A helical protein surface poses an awkward chemical problem when nonpolar side chains lie among histidines, acids and lysines. A binder must bury the greasy atoms without stranding the polar ones away from water. Here the target was an HPt domain-containing protein from Vibrio, and the binder was a nanobody. Nothing below was measured: every structure and every effect on binding was computed.

Target sequence: MQEDLERLRDTKPERAASLQIIHRIKGGLSSIGHFPLEQLIKVEENELKAGNNNVEQTNLNTIKLISHSVESIEDWLNINGVGN

Starting nanobody: QVQLQESGGGLVQAGGSLRLSCAASAALSGLGIVGWYRQAPGKERAAAAAAFPSGYTWAADSVKGRFTISRDNAKNTVYLQMNSLKPEDTAVYYCAASRPRNPGEFYWGQGTQVTVSS

Predicted structure:
């Protein structure tokens, strides 16, 4: 996920490339069961598919969504790790 | 576990405003991402706006600048201020919330109808 965020930040945005990266981020969230964030990323992905928005802005929105969720993601992973 | 009750829907003319309320049965400080989703006729339910525990707010491009989500921890209530309403905003609006330590537990309200007439 961190590597995918760096790719979104570094590359001149191209719709197809950005869509692949955002799709991978969404799939990763689905795999760990982080449904609330997955649903927000799904909206950003759908706007990109429809061509209704600026690709650079969609990349920034995705980065912001993830960065503001870091503690929630870490908490979820800790709860679902080997524990009690 | 967490019960959510929406209110404030109704019929409004295009260009008008509505404020939706979502009362939570648990303290908002104990919830993670809270948000408003909407389902227009013939469409899938999709997120419209969300509020993060950090204070960050997000809105879909279609409503950005017109809808504002907020939390009132004292009243255990999440609000959606909807301005400059369009007929395209007609939908059932659902409040949703997660727990920060169990994001797989996602709670939904019953929904409130918003109808925007032209």

Numbering ran sequentially along each chain, without an antibody scheme. Each step made replacements in the nanobody's parent sequence, the best design up to that point.

## Step 1, in CDR2

With Y56K installed, the nanobody was predicted to be a far inferior binder. Tyr56 had lain against the target's Lys64, Leu65 and His68, whereas the variant could not be placed reliably. Lysine probably sacrificed a broad packing surface while bringing positive charge near the target's Lys64.

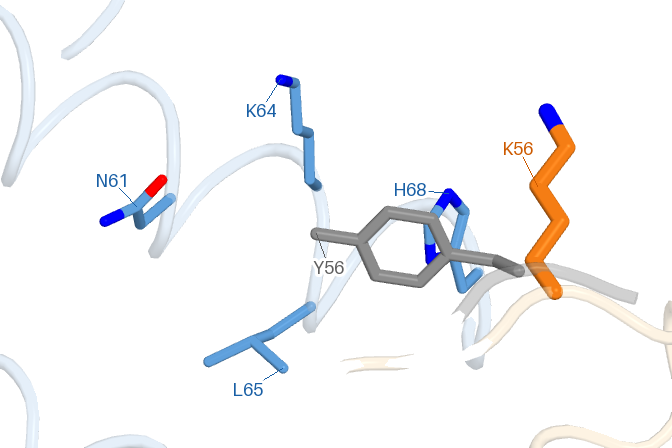
Y56K beside target Lys64, Leu65 and His68, with the old side chain gray, the new one orange and target residues blue. Each close-up shows one of several predicted models, with close polar atoms joined by dashes; the text counts only contacts that most of the models share.

## Step 2, in CDR2 and CDR3

Modeling suggested that A50P, F52W, N102G and G104M together greatly loosened binding. Ala50 and Phe52 had shared the target's Leu40, and Phe52 also reached Leu65 and His68; the CDR3 pair had only grazed the target. No convincing complex emerged. Crowding around Leu40 was plausible, but no replacement could be singled out.

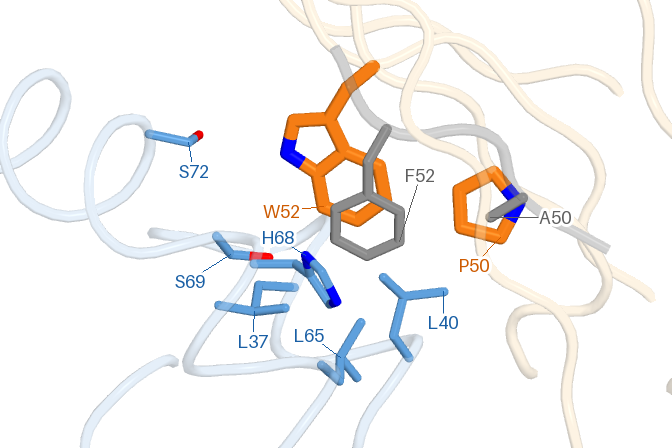
F52W and A50P near target Leu40, Leu65 and His68.

## Step 3, in CDR2 and CDR3

The variant with F52R, P103I, G104T and F106V was computed to bind far more weakly, and its position was uncertain. Besides Phe52, it gave up Pro103, which had met target His34, Pro36 and Trp76, and Phe106, which had covered target Phe35 and Pro36. Both loops may have lost their nonpolar fit.

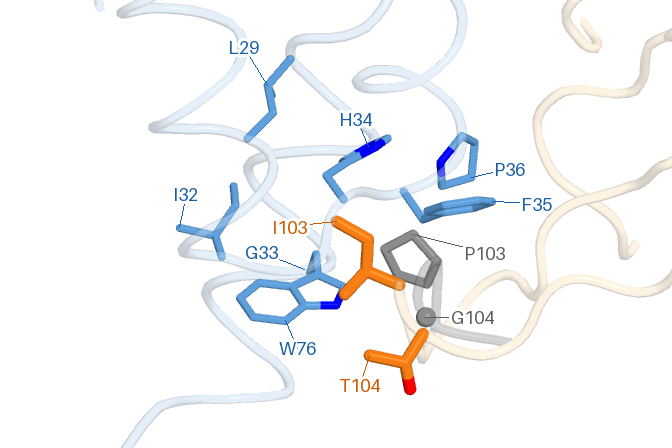
P103I and G104T overlaid on the parent pose, near target His34, Pro36 and Trp76.

## Step 4, across the loops

For I33D, F52L, R101W and G104L combined, predicted affinity was much lower. Ile33 had rested on the target's Pro36 and Arg101 on its Ile79, but no dependable arrangement remained. Burying aspartate against proline could have been costly, although the other replacements confounded that reading.

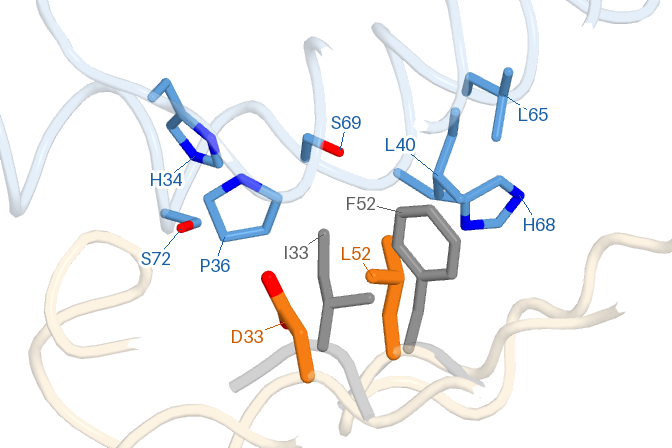
I33D and F52L overlaid on the parent pose, near target Pro36, Leu40 and Leu65.

## Step 5, in CDR2

With F52N alone, the nanobody became a far poorer binder in the prediction, with no trustworthy pose. This isolated the importance of Phe52. A small, polar amide presumably could not replace a ring spanning the target's Leu40, Leu65 and His68.

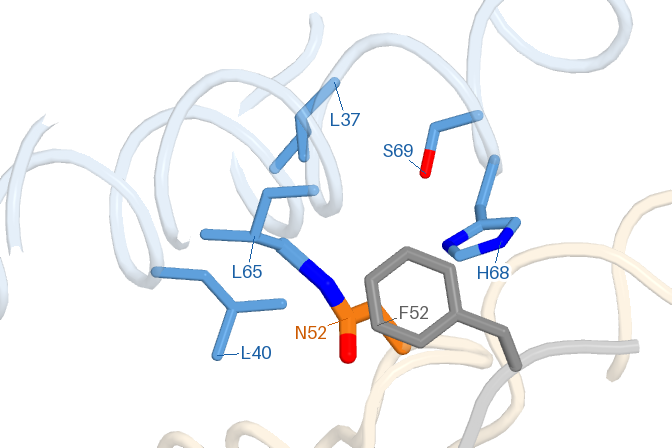
F52N facing target Leu40, Leu65 and His68.

## Step 6, in CDR3

The modeled complex suggested that R101V left binding about unchanged. Valine packed against the target's Ile79 as arginine had, so the positive charge seemed dispensable. The parent sequence was kept.

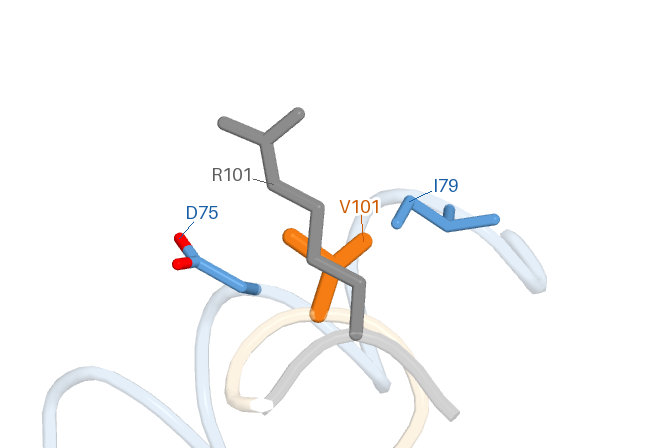
R101V beside target Asp75 and Ile79.

## Step 7, in CDR2 and CDR3

The variant carrying Y56T, S98I, P100W and R101W was predicted to be a much weaker binder. Ser98 had touched target Pro36, and Pro100 had brushed target Ser72. No credible pose survived; losing the Tyr56 ring or adding bulk to CDR3 could each have been responsible.

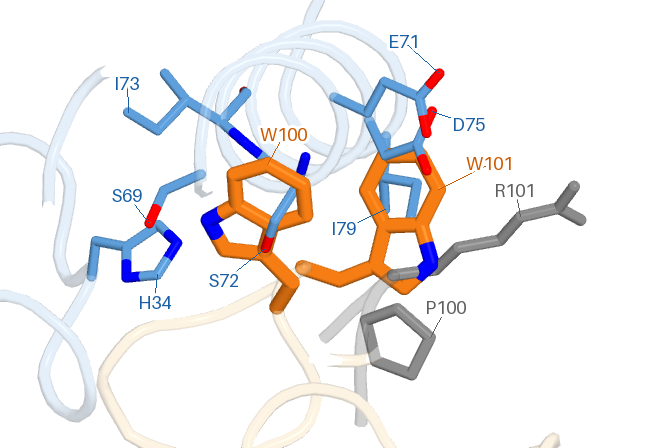
R101W and P100W overlaid on the parent pose, near target Ser72, Asp75 and Ile79.

## Step 8, in CDR2 and CDR3

For S54A, Y56W, P103T and F106L together, computed affinity fell steeply. Alanine could not supply Ser54's hydrogen bond to target His68, and the other replacements reshaped packing side chains in both loops. With the variant's placement unresolved, their separate costs remained unknown.

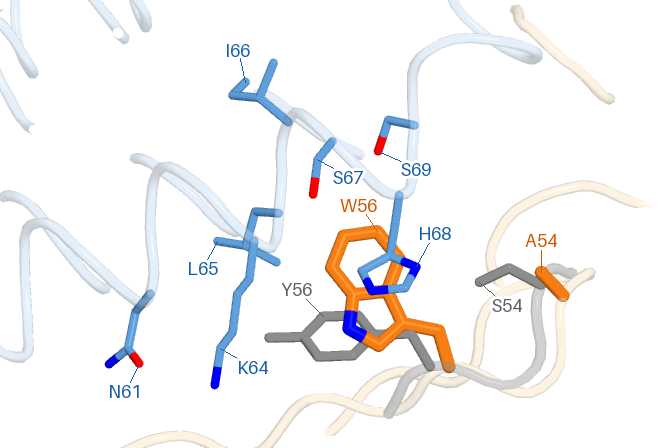
Y56W and S54A overlaid on the parent pose, near target Lys64, Leu65 and His68.

## Step 9, in CDR3

With R101S installed, the nanobody was expected to be an equivalent binder. Serine dropped the packing on target Ile79 and found no lasting substitute, so that contact apparently contributed little. The starting design remained the parent sequence.

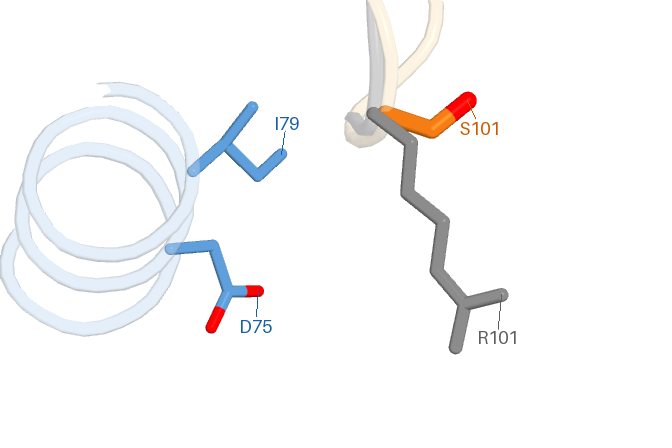
R101S near target Asp75 and Ile79.

## Step 10, in CDR1

The model indicated that I33L tightened binding. Isoleucine had reached only the target's Pro36, while leucine also met Leu37. Elsewhere, nanobody Tyr37 gained a hydrogen bond to the Pro36 backbone, and Arg101 formed a salt bridge with target Asp75. Moving the side chain's branch outward probably improved the nonpolar fit. I33L entered the parent sequence.

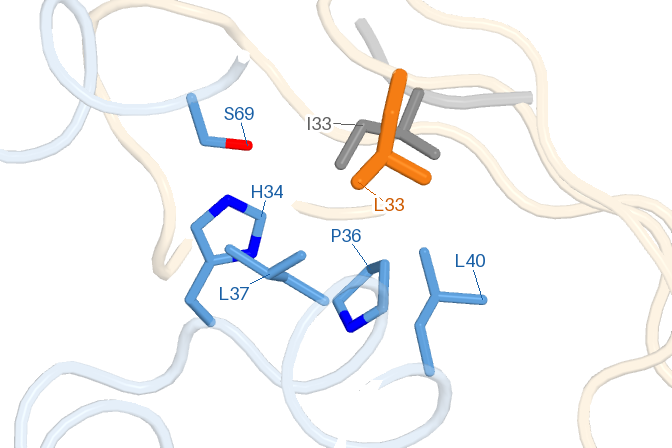
I33L beside target Pro36, Leu37 and Leu40.

## Step 11, in CDR2 and CDR3

The variant with F52Y, Y56F, R101N and P103L was predicted to bind more weakly than the new parent sequence. Tyr52 hydrogen-bonded to target Ser69 and the Leu65 backbone but left Leu40, while Phe56 kept tyrosine's partners. Asn101 lost the salt bridge, and Leu103 held target Trp76 but not His34.

The pose shifted, also separating nanobody Phe106 from target Phe35 and nanobody Asp61 from target Asn53. The new hydrogen bonds apparently did not repay these losses.

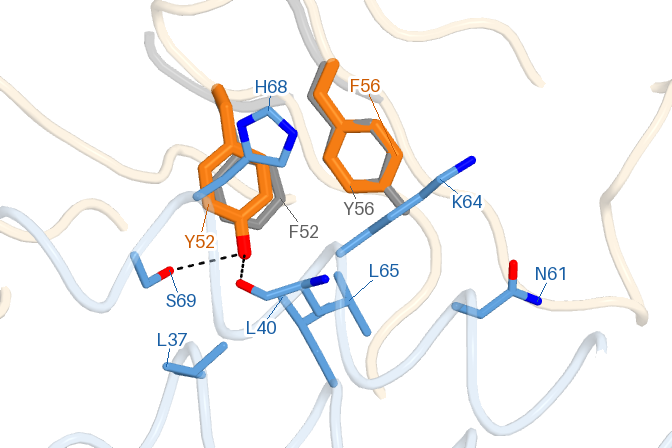
F52Y and Y56F near target Leu40, Leu65, His68 and Ser69.

## Step 12, in CDR1

For L33G, predicted affinity was far lower, and no reliable complex formed. Glycine removed the side chain that had covered target Pro36 and Leu37, probably leaving a gap and making the loop more flexible.

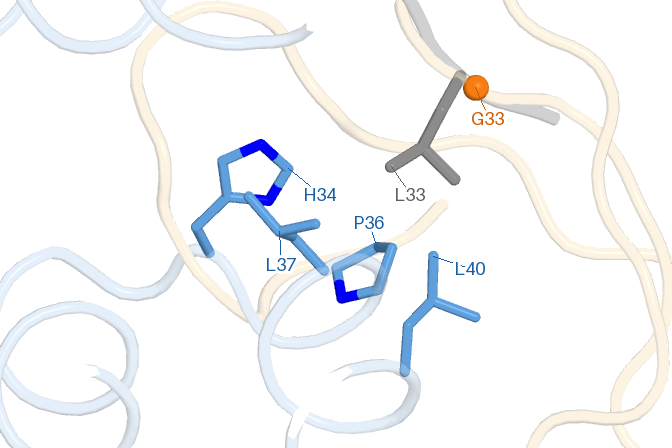
L33G overlaid on the parent pose, near target Pro36 and Leu37.

## Step 13, in CDR3

With G104I installed, the nanobody was a superior binder in the model. Glycine had skimmed target Ile32 and Gly33, and isoleucine merely skimmed His34, so direct contact did not explain the gain.

Nanobody Phe106 newly packed on target Gly33 and His34, and Trp108 on target Phe35. Meanwhile Phe52 left target Leu40, Tyr56 left target Leu65, and the Arg101 salt bridge disappeared. The loop may have settled differently. G104I was carried forward.

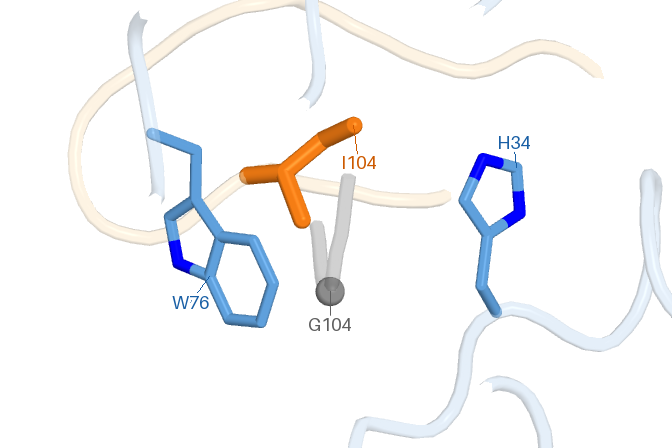
G104I near target His34 and Trp76, with the old binder overlaid on the new pose.

## Step 14, in CDR2 and CDR3

Modeling suggested that S54D, P100I, P103R and I104P together made little difference to binding. Asp54 preserved the hydrogen bond to target His68 and added packing there. Ile100 spread across target Ser72, Asp75 and Trp76; Pro104 packed on Trp76, and Arg103 grazed it. More contact brought no evident benefit, and the parent sequence stood.

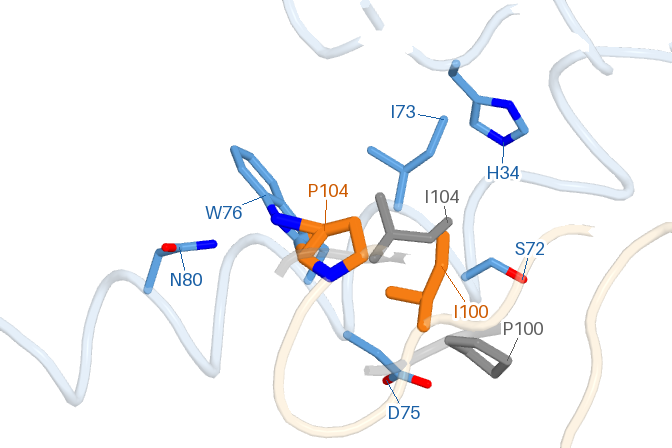
P100I and I104P near target Ser72, Asp75 and Trp76.

## Step 15, across the loops

The variant with G32N, P53K, S98D and R101G was predicted to be a stronger binder. Where glycine had grazed target Ser72, Asn32 hydrogen-bonded to the His68 backbone. Asp98 turned a glancing contact with target His34 into packing and a hydrogen bond, and also bonded to Ser72. Lys53 and Gly101 had no steady partners.

Nanobody Leu33 gained target Pro36 and Leu40, and Phe52 regained Leu40, though Trp108 left target Phe35. The polar pairings plausibly helped seat the nonpolar core, but none was tested alone. All four replacements joined the parent sequence.

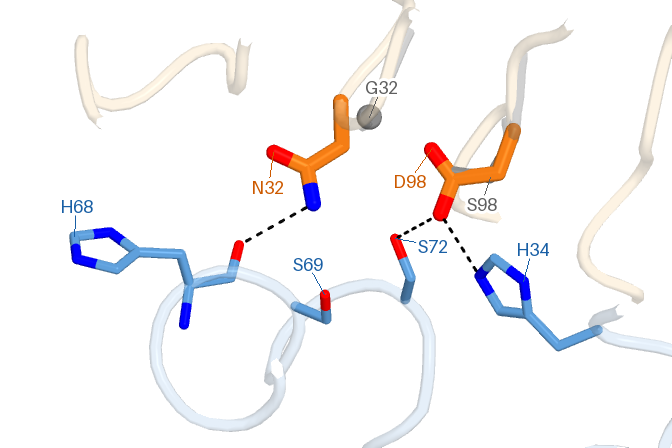
S98D and G32N beside target His34, His68 and Ser72.

## Step 16, in CDR1

For G30S, computed affinity was similar. Neither glycine nor serine engaged the target consistently, which probably explained the indifference. The replacement was not retained.

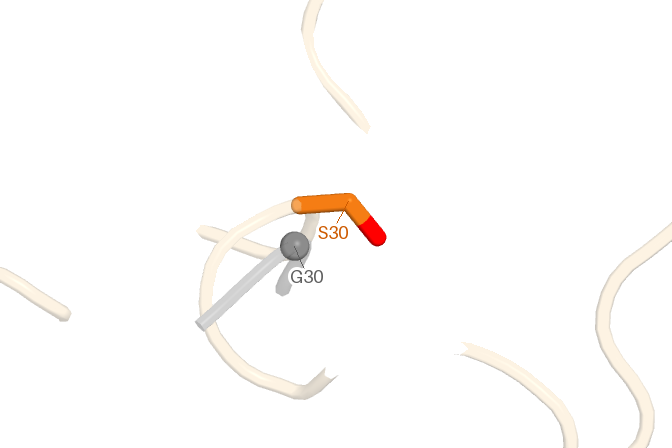
G30S, with no target residue close enough to be drawn.

## Step 17, in CDR3

With F106K installed, the nanobody was predicted to be a far inferior binder. Phenylalanine had covered target Gly33, His34 and Pro36, while lysine made no lasting contact. Nanobody Arg45, Ala96 and Asp98 also lost their respective contacts with target Gln39, Pro36 and His34. New packing by Asn32 on target Ser72, and by Pro100 on target Trp76 and Ile79, did not compensate. The ring seemed to anchor its neighbors too.

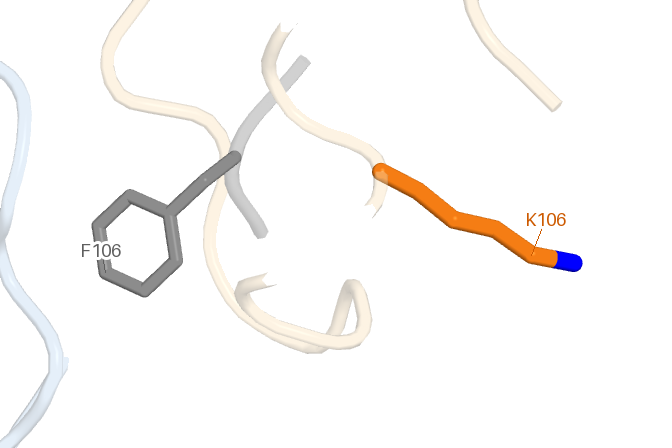
F106K, with the old binder overlaid on the new pose and no target residue near enough to draw.

## Step 18, in CDR2 and CDR3

The calculation indicated that F52R, W58V, P100Y and F106T together sharply loosened binding, leaving the pose in doubt. Trp58 had packed on target Leu40, Val43 and Leu65 and hydrogen-bonded to the target's Glu44. Removing it along with both phenylalanines probably stripped too much nonpolar surface, whatever tyrosine did at Pro100's contact with target Ser72.

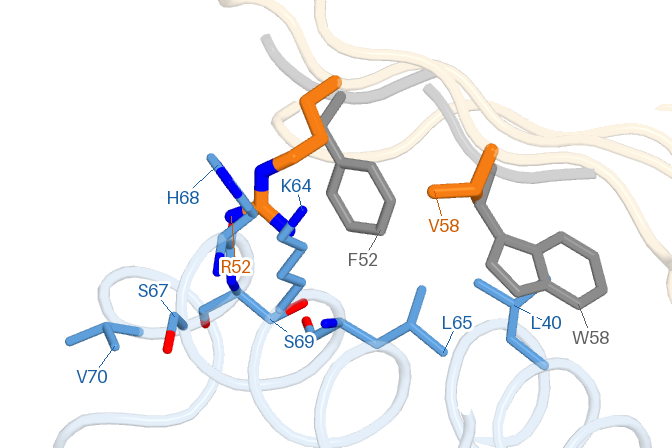
F52R and W58V overlaid on the parent pose, near target Leu40, Leu65 and His68.

## Step 19, in CDR2 and CDR3

The variant with F52N, Y56Q, W58I and A96Y was computed to be a much weaker binder, without a well-defined pose. It lost the rings surrounding target Leu65 and put a bulky tyrosine where alanine had fitted against target Pro36. F52N had been damaging alone, so the others' contributions were unclear.

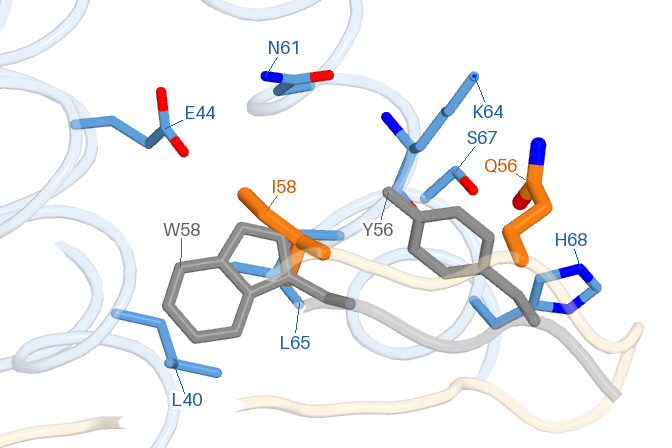
W58I and Y56Q near target Leu40, Glu44, Lys64 and Leu65.

## What the predictions favored

The best design came from step 15 and carried G32N, I33L, P53K, S98D, R101G and G104I. It was predicted to bind far better than the start, with a confidently modeled interface.

Final nanobody: QVQLQESGGGLVQAGGSLRLSCAASAALSGLNLVGWYRQAPGKERAAAAAAFKSGYTWAADSVKGRFTISRDNAKNTVYLQMNSLKPEDTAVYYCAADRPGNPIEFYWGQGTQVTVSS

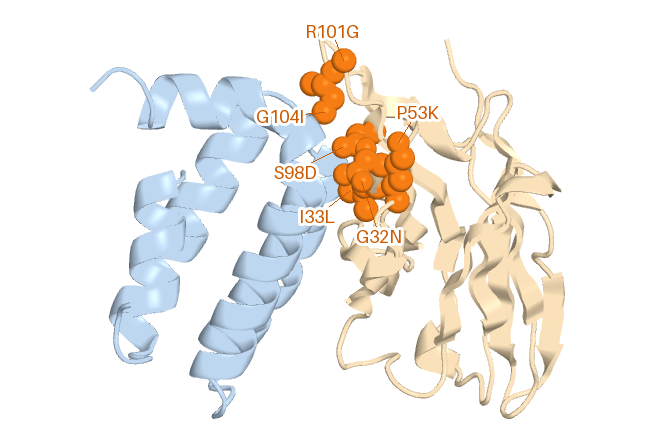
The final complex, with the target pale blue, the nanobody pale orange and side chains differing from the start as orange spheres.

The predictions favored nonpolar cover over two neighboring target patches. Around Leu40, Leu65 and His68, this came from nanobody Phe52, Tyr56 and Trp58, although Trp58 was never varied alone. Around target Pro36, it came from Leu33, which outperformed isoleucine, and the ring of Phe106. Isoleucine was preferred to glycine at nanobody position 104, perhaps through loop shape, and finally rested on target Ser72.

Polar groups suited the margins. Nanobody Asn32 and Ser54 bonded to target His68, and Asp98 to target His34 and Ser72. In the untested framework, Tyr37 bonded to the target's Pro36 backbone, Arg45 to its Gln39, and Glu44 to its Lys42, while Asp61 remained near the like charge of target Glu47.

Nanobody positions 30 and 101 tolerated the single replacements tried. The predictions argued against lysine at 56 or 106, a small polar side chain at 52, and glycine at 33. Above all, they favored keeping the aromatic rings and the leucine, with hydrogen bonds added around them.